# Antibody variants against a Pseudomonas EthD family reductase

The target is an EthD family reductase from Pseudomonas, possibly a single domain of it, and the binder is an antibody Fv.

Target sequence: MYQIIVLYGVPTDSEAFDQYYKDVHIPLVQKMPHLKSFSVSEGPITIIGGGGPYYRIALLGYEDLKSLEDSQYSSEGMKASMDAANFATGGMTALVMEVKDSLQ

Starting design: VH: EVQLVESGAEVKKPGSSVKVSCKASGDTSEHKYISWVRQAPGQGLEWMGGIIINLDLANYAQKFQGRVTITADESTSTAYMELSSLRSEDTAVYYCARAELIKKLYFLFYLVMDVWGQGTTVTVSS VL: QSALTQPASVSGSLGQSVTISCTGSSSDIGSNQYFSWYQQHPGKAPNLMIYDTNRASGVSNRFSGSKSGNTASLTISGLQAEDEADYYCSSVSSTELYVFGGGTKLTVL

This is the structural model for those sequences.
Amino acid sequence: MYQIIVLYGVPTDSEAFDQYYKDVHIPLVQKMPHLKSFSVSEGPITIIGGGGPYYRIALLGYEDLKSLEDSQYSSEGMKASMDAANFATGGMTALVMEVKDSLQ
Amino acid sequence: EVQLVESGAEVKKPGSSVKVSCKASGDTSEHKYISWVRQAPGQGLEWMGGIIINLDLANYAQKFQGRVTITADESTSTAYMELSSLRSEDTAVYYCARAELIKKLYFLFYLVMDVWGQGTTVTVSS
Amino acid sequence: QSALTQPASVSGSLGQSVTISCTGSSSDIGSNQYFSWYQQHPGKAPNLMIYDTNRASGVSNRFSGSKSGNTASLTISGLQAEDEADYYCSSVSSTELYVFGGGTKLTVL
């Protein structure tokens, strides 16, 4: 299973971020092909240790690397990825990794 | 062969708007990205924004947010750039350029402007 | 100020080599930064020369691009009179999908 984690920094206007993200960005991500899961943080994020601050975190799950690539390079994926410039005024970091369930 | 043809030169008064067109021909790529770049006399290149014609997805440089509107007509493969509330400082040559999207990483898209229009001179004077 | 820093001018003699630098201001995308180089003669549209480290179609092998971290270099060997032009680097920045450097005027002596 592959996962993308998107970390958004603190925007210049948090109310504008929240409105746009909910009304425009989330619908764009929901149209992306091959998504197995899509989760978004809600409310303040507590940092234990260093790093941050982060305002919003999104998690996109895929069955395998090919599904992730096909999704990201699709028309819908390009549209969602490029839309970040319209709201992510605090910056964006994206992490891609293979994940395994270590609890069984 | 990709070719870009821009609309003709314009003379405008301060406070008005200008709309420049860019017709793309010969582009068979799946995603047709047209960028707008301006150059004031004696100055450097300045990216204004762009659009994926077939997705109607526009992006804007922060400097032009609120004054520039970029639109497209997929049926004619034509992009438009409209700049409002013109000032004398907006006197420039306005280029359109076709950009190839280069995918370095899954979500990092980089624009490579490999074909340029001839430029449209816009003069803002009273 | 531009997110990409170029020297305002460089010069070189006919037949010599010259290098033009371009440095990004942030490492948000670090070693993944992707640079292009454009040549512009007076009164003409810009012309793509280098994308990342590759020559664009039809560009002389006298032109080469390289990068290290967030710094790109355009090297022109065997300088010719027609190489006298303005040169622009470009890339993504931390806050913009696309940005040009301020440009470098190359004078051939």

The site is largely helical, running from target L65 to A85 and including Y73, M78 and M82. A loop and a strand, the latter spanning target M92 to V96, lie alongside. At the start, heavy Y106, F107 and F109 of CDR-H3 cover much of the site, while heavy Y33, I52, L57 and N59 gather around target M82.

Structures and outcomes here are computational, with every verdict coming from a modelled complex rather than an assay. Variants are ranked against the baseline, meaning the best design so far. Numbering is sequential along each chain and follows no antibody scheme.

## 1. Heavy I52A + heavy N59K

Heavy I52A + N59K gives a predicted loss. In the baseline, these CDR-H2 residues both engage target M82: I52 lies against it and N59 hydrogen-bonds to its backbone. Alanine removes hydrophobic bulk, and lysine replaces a short amide with a long, charged chain. Either could disturb that patch, but the variant has no reliable modelled placement, so its contacts are unknown. The baseline stands.

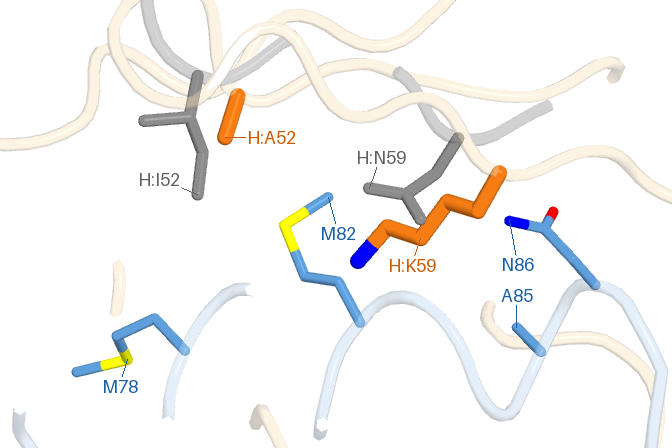
Heavy I52A + N59K near target M78, M82, A85 and N86, with old side chains in gray, new ones in orange and target residues in blue. These views use one predicted model apiece and draw its polar contacts as dashes; some don't hold up in repeat predictions, and the text doesn't count them.

## 2. Heavy Y106H + heavy F107Y

With heavy Y106H + F107Y, the prediction is essentially unchanged. Heavy Y106 spans target L65, L68, E69, Q72, Y73 and V96, whereas histidine keeps L65 and E69 and hydrogen-bonds to the latter. Heavy F107 meets target I4, Q72, A94 and V96, whereas tyrosine meets L68 and V96 and bonds to Y73 through its own backbone. Heavy F109 loses target M78. New hydrogen bonds may offset the reduced packing. Neither change is kept.

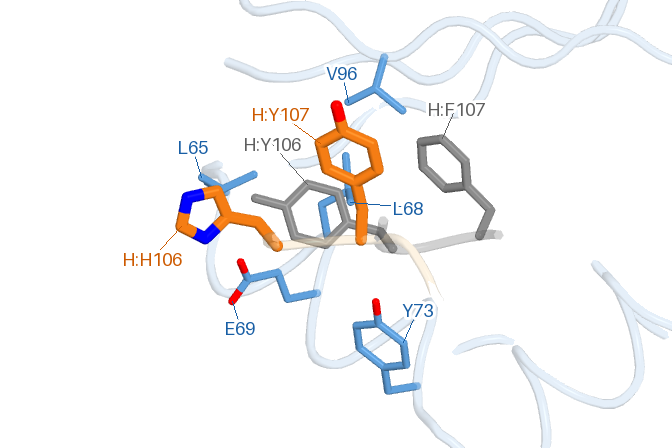
Heavy Y106H + F107Y beside target L65, L68, E69, Y73 and V96, with the old binder overlaid on the new pose.

## 3. Heavy L57V + heavy L105V

Heavy L57V + L105V comes out level with the baseline. The shorter heavy V57 still reaches target K79 but no longer M82, and heavy position 105 exchanges a glancing contact with target Y73 for one with E69. Heavy Y106 also loses its packing on target L68, E69 and Y73. These contacts appear dispensable here, and the baseline stays.

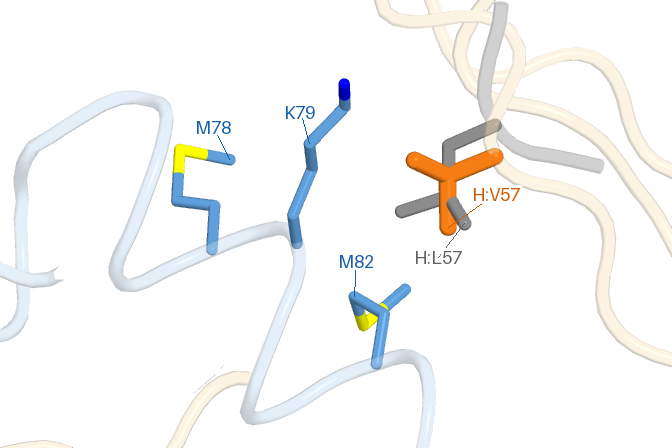
Heavy L57V beside target M78, K79 and M82.

## 4. Heavy L101V + heavy F107R

Neither gain nor loss is predicted for heavy L101V + F107R. Valine preserves the contact with target M78, but arginine finds no stable partner in place of target I4, Q72, A94 and V96. Heavy K103 gains a hydrogen bond to the target Y73 backbone, while heavy Y106 loses target E69 and Y73. The phenylalanine may contribute less than its broad footprint suggests. Both changes are set aside.

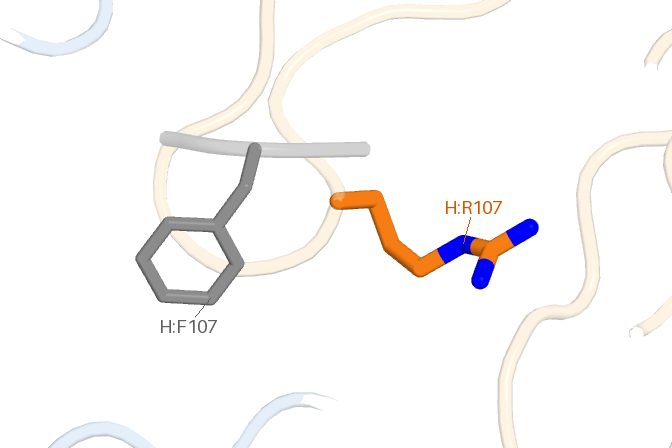
Heavy F107R, with the old binder overlaid on the new pose and no target residue near enough to draw.

## 5. Heavy L111F + light E96F

Heavy L111F + light E96F gives a predicted gain. Neither original residue has a consistent target contact. Light F96, in CDR-L3, now rests against target S81 and M82, while heavy F111 only grazes M78. An aromatic ring plausibly suits the methionine surface better than a charged glutamate does.

The pose also shifts. Light T95 arrives at target A84 and A85, heavy N59 loses its bond to target M82, and heavy Y106 stops packing on target L68 and Y73. The gain cannot be assigned to either change alone, and both enter the baseline.

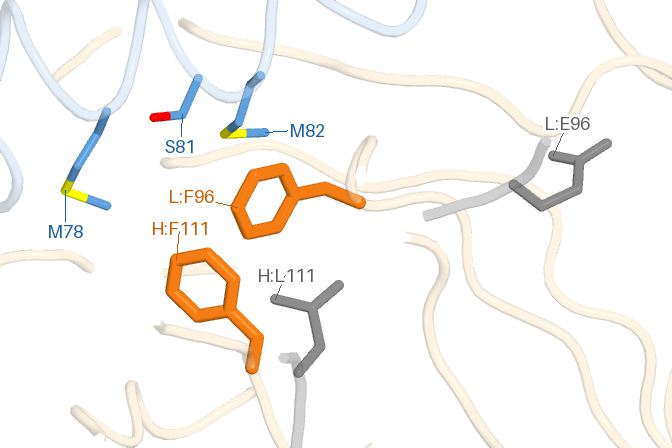
Heavy L111F + light E96F near target M78, S81 and M82, with the old binder overlaid on the new pose.

## 6. Heavy F107T + heavy L108V

The ranking holds steady with heavy F107T + L108V. Threonine contacts target L68 and Q72, where phenylalanine covers Q72, A94 and V96. Heavy position 108 merely brushes target Y73 with either side chain. A ring at heavy 107 again seems optional, and the baseline is retained.

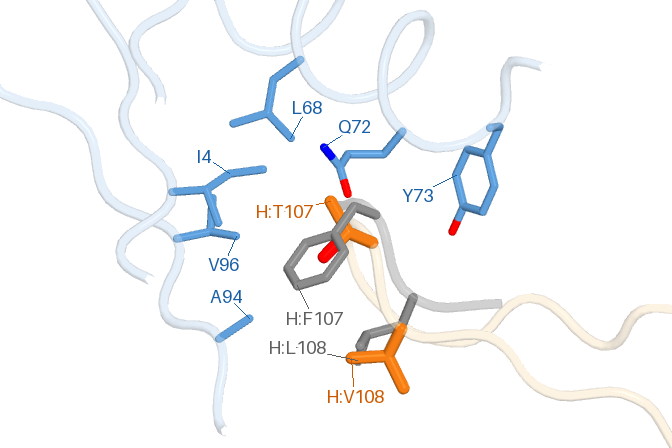
Heavy F107T + L108V among target I4, L68, Q72, Y73, A94 and V96.

## 7. Heavy L55N + heavy Y106L

Heavy L55N + Y106L is predicted to be neutral. Asparagine keeps the contact with target S75, bonds to its backbone, and adds packing and a hydrogen bond with K79. Heavy L106 retains the tyrosine's contact with target L65 and its main-chain bond to Y73, and adds E69. The cost of stripping water from polar groups may cancel the added bonds. Neither change carries forward.

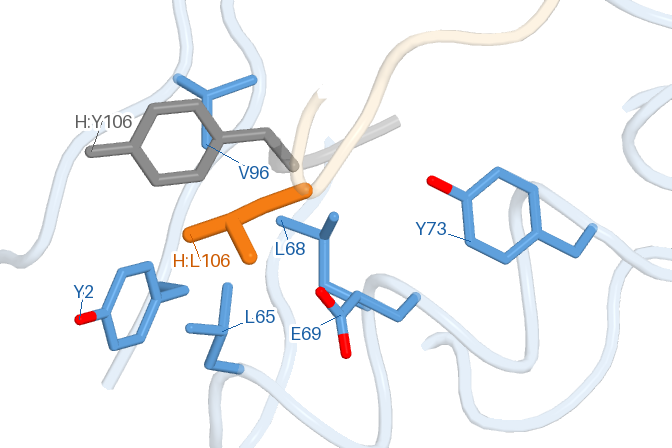
Heavy Y106L with target Y2, L65, L68, E69, Y73 and V96.

## 8. Heavy Y106M + light D28F

Heavy Y106M + light D28F makes no appreciable predicted difference. Methionine gives up target L65 and the bond to Y73, leaving only a faint contact with E69. In CDR-L1, light D28 skims target M92, and phenylalanine has no lasting contact. The contacts do not explain why this is tolerated. The baseline remains.

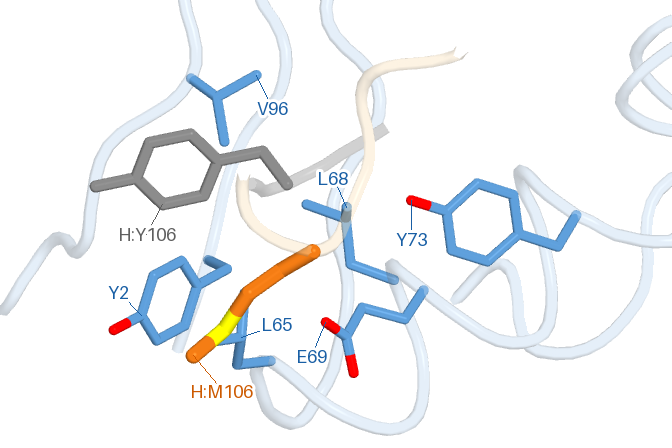
Heavy Y106M with target Y2, L65, L68, E69, Y73 and V96.

## 9. Heavy K104L + light S94Q

The variant with heavy K104L + light S94Q roughly ties the baseline. Heavy K104 has no settled contact, while L104 bonds to target Y73 through its backbone, which needs no particular side chain chemistry. Light Q94 extends the serine's marginal contact with target M92 to T93 and A94 without firm packing. Extra reach alone seems insufficient, and both changes are dropped.

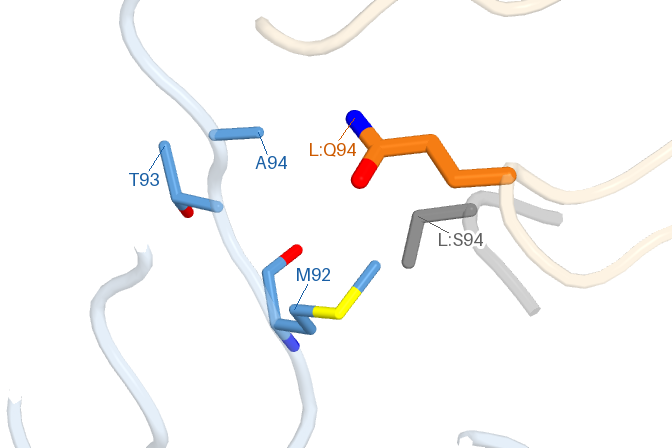
Light S94Q beside target M92, T93 and A94.

## 10. Heavy H31F + heavy F107H

For heavy H31F + F107H, the predicted result is flat. In CDR-H1, either ring at heavy 31 lies against target M78. Heavy H107 keeps target V96 but loses Q72 and A94, consistent with those contacts being worth little. The baseline is unchanged.

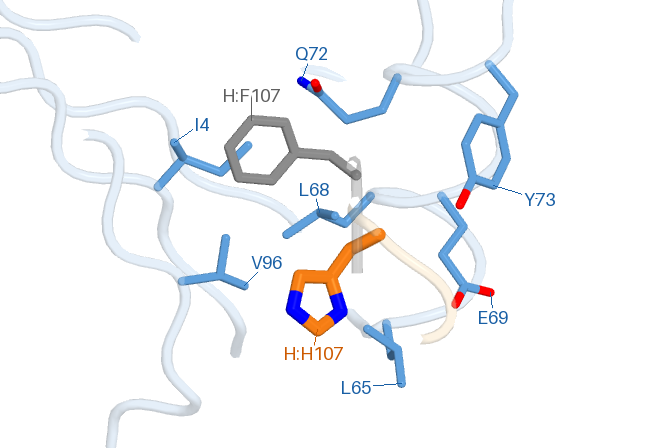
Heavy F107H among target I4, L65, L68, E69, Q72, Y73 and V96.

## 11. Heavy Y106H + heavy F109V

Heavy Y106H + F109V ranks alongside the baseline. Histidine replaces packing on target L65 and a backbone bond to Y73 with slight contacts at L65, E69 and Y73. The smaller heavy V109 retains target Y73 but falls short of M78 and S81. The thinner interface does not account for the even result. Neither change is adopted.

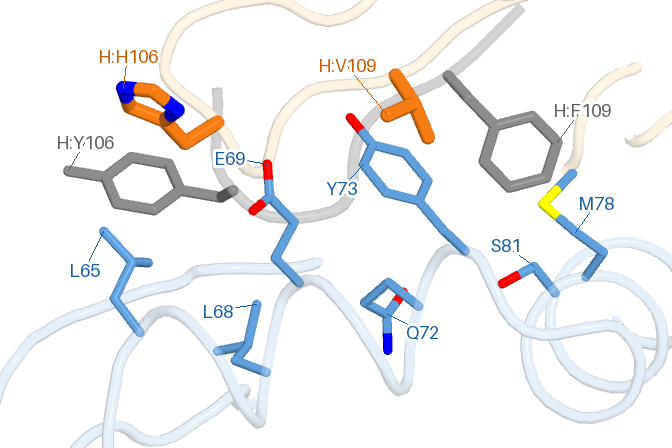
Heavy Y106H + F109V near target L65, E69, Y73, M78 and S81.

## 12. Heavy F107G + light S94N

Heavy F107G + light S94N produces a large predicted gain. Glycine abandons target Q72, A94 and V96, and its backbone bonds to Y73. The backbone bond of heavy Y106 moves from target Y73 to E69, and heavy F111 gains target M82. Light N94 packs against target M92 and hydrogen-bonds to its backbone, where serine hardly reaches.

Glycine may let CDR-H3 settle closer to the helix, and asparagine may place its amide at a distance that the longer glutamine of variant 9 misses. No variant separates these effects. Both changes join the baseline.

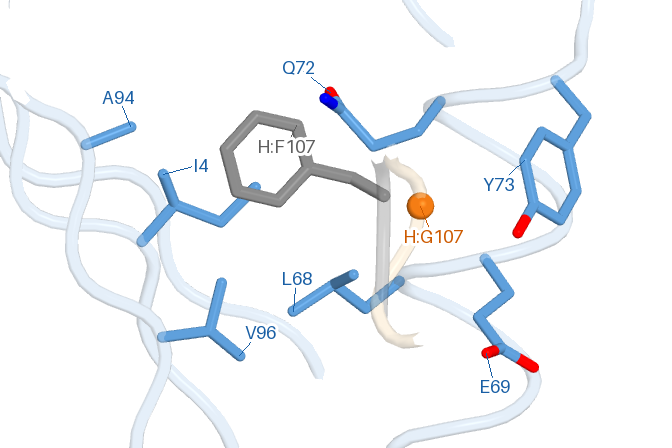
Heavy F107G with target I4, L68, E69, Q72, Y73, A94 and V96.

## 13. Heavy F109W + light T95M

With heavy F109W + light T95M, the result is a predicted gain. Heavy F109 contacts target M78, S81 and M82. Tryptophan covers target Y73, M78 and M82 and bonds to the Q72 backbone, which its ring NH permits and a phenyl ring cannot. Light M95 keeps the threonine's contacts with target A84 and A85 and extends to M92.

Around target M82, heavy N59 gains packing while heavy Y33 and F111 lose it, and heavy G107 loses its bond to target Y73. The larger side chains may fill the surface better, though the credit belongs to the pair. Both carry forward.

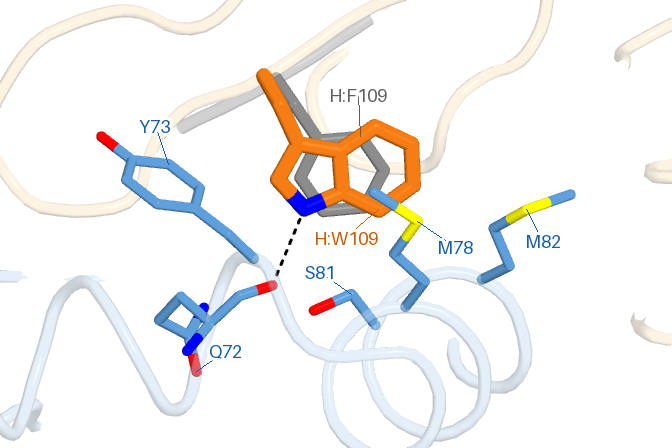
Heavy F109W against target Q72, Y73, M78, S81 and M82.

## 14. Heavy N59Y + heavy L105Y

Heavy N59Y + L105Y leads to a predicted loss. Heavy position 59 still contacts target M82, heavy 105 still only brushes target E69 and Y73, and heavy G107 regains its bond to Y73. These contacts leave the loss unexplained, although the added bulk may fit poorly at either position. The baseline stays.

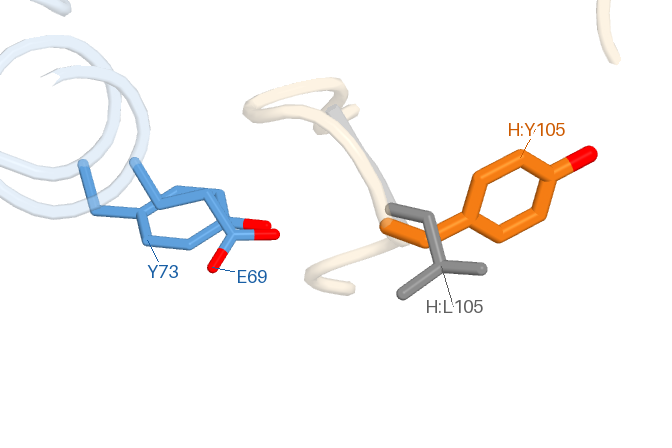
Heavy L105Y beside target E69 and Y73.

## 15. Heavy L108K + light F96H

Heavy L108K + light F96H leaves the prediction about where it is. Heavy position 108 remains at the fringe of target Y73, and light H96 meets target S81 and M82 as phenylalanine does. A flat ring may matter more there than strong hydrophobicity. Neither change is kept.

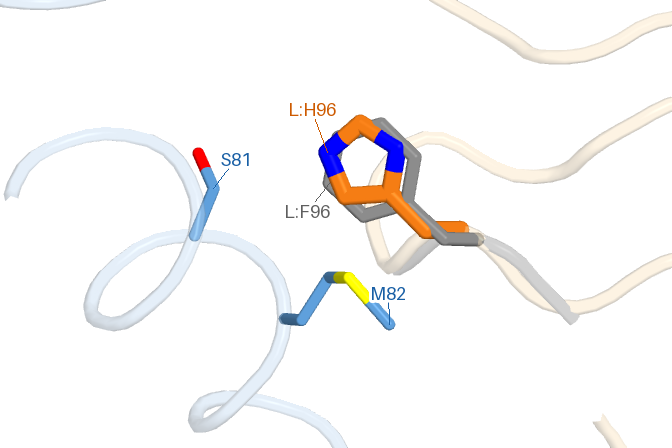
Light F96H against target S81 and M82.

## The best design and what the target favors

Variant 13 is the best design, with a large predicted gain over the start and a confidently modelled interface. It carries heavy F107G + F109W + L111F and light S94N + T95M + E96F.

Final design: VH: EVQLVESGAEVKKPGSSVKVSCKASGDTSEHKYISWVRQAPGQGLEWMGGIIINLDLANYAQKFQGRVTITADESTSTAYMELSSLRSEDTAVYYCARAELIKKLYGLWYFVMDVWGQGTTVTVSS VL: QSALTQPASVSGSLGQSVTISCTGSSSDIGSNQYFSWYQQHPGKAPNLMIYDTNRASGVSNRFSGSKSGNTASLTISGLQAEDEADYYCSSVSNMFLYVFGGGTKLTVL

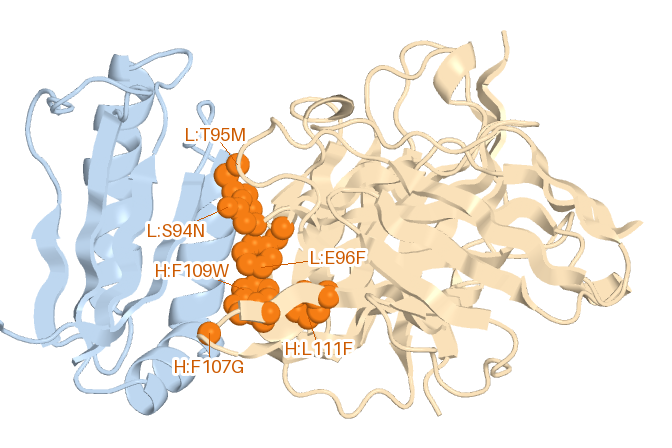
The final complex, with the target in pale blue, the binder in pale orange and side chains that differ from the start as orange spheres.

The predictions favor a binder that covers target M78, M82 and M92 using both chains, with hydrogen bonds to the nearby backbone. In CDR-L3, that means a short amide at light 94, a long hydrophobic side chain at light 95 and a ring at light 96. In CDR-H3, it means glycine at heavy 107 and tryptophan at heavy 109. Heavy F111 accompanies these but has no firm contact in the final model. Every gain comes from paired changes, so each individual preference is an inference.

Heavy H31 and L101 supply further packing on target M78, and heavy I52, L57 and N59 on target M82. The predictions favor keeping heavy I52 and N59: both losses put a longer side chain at heavy 59, although always with another change. Heavy 106 and 108 tolerate varied side chains, and no replacement tried there brings a predicted gain. The combinations to avoid are heavy I52A + N59K and heavy N59Y + L105Y, both of which alter the CDR-H2 patch around target M82.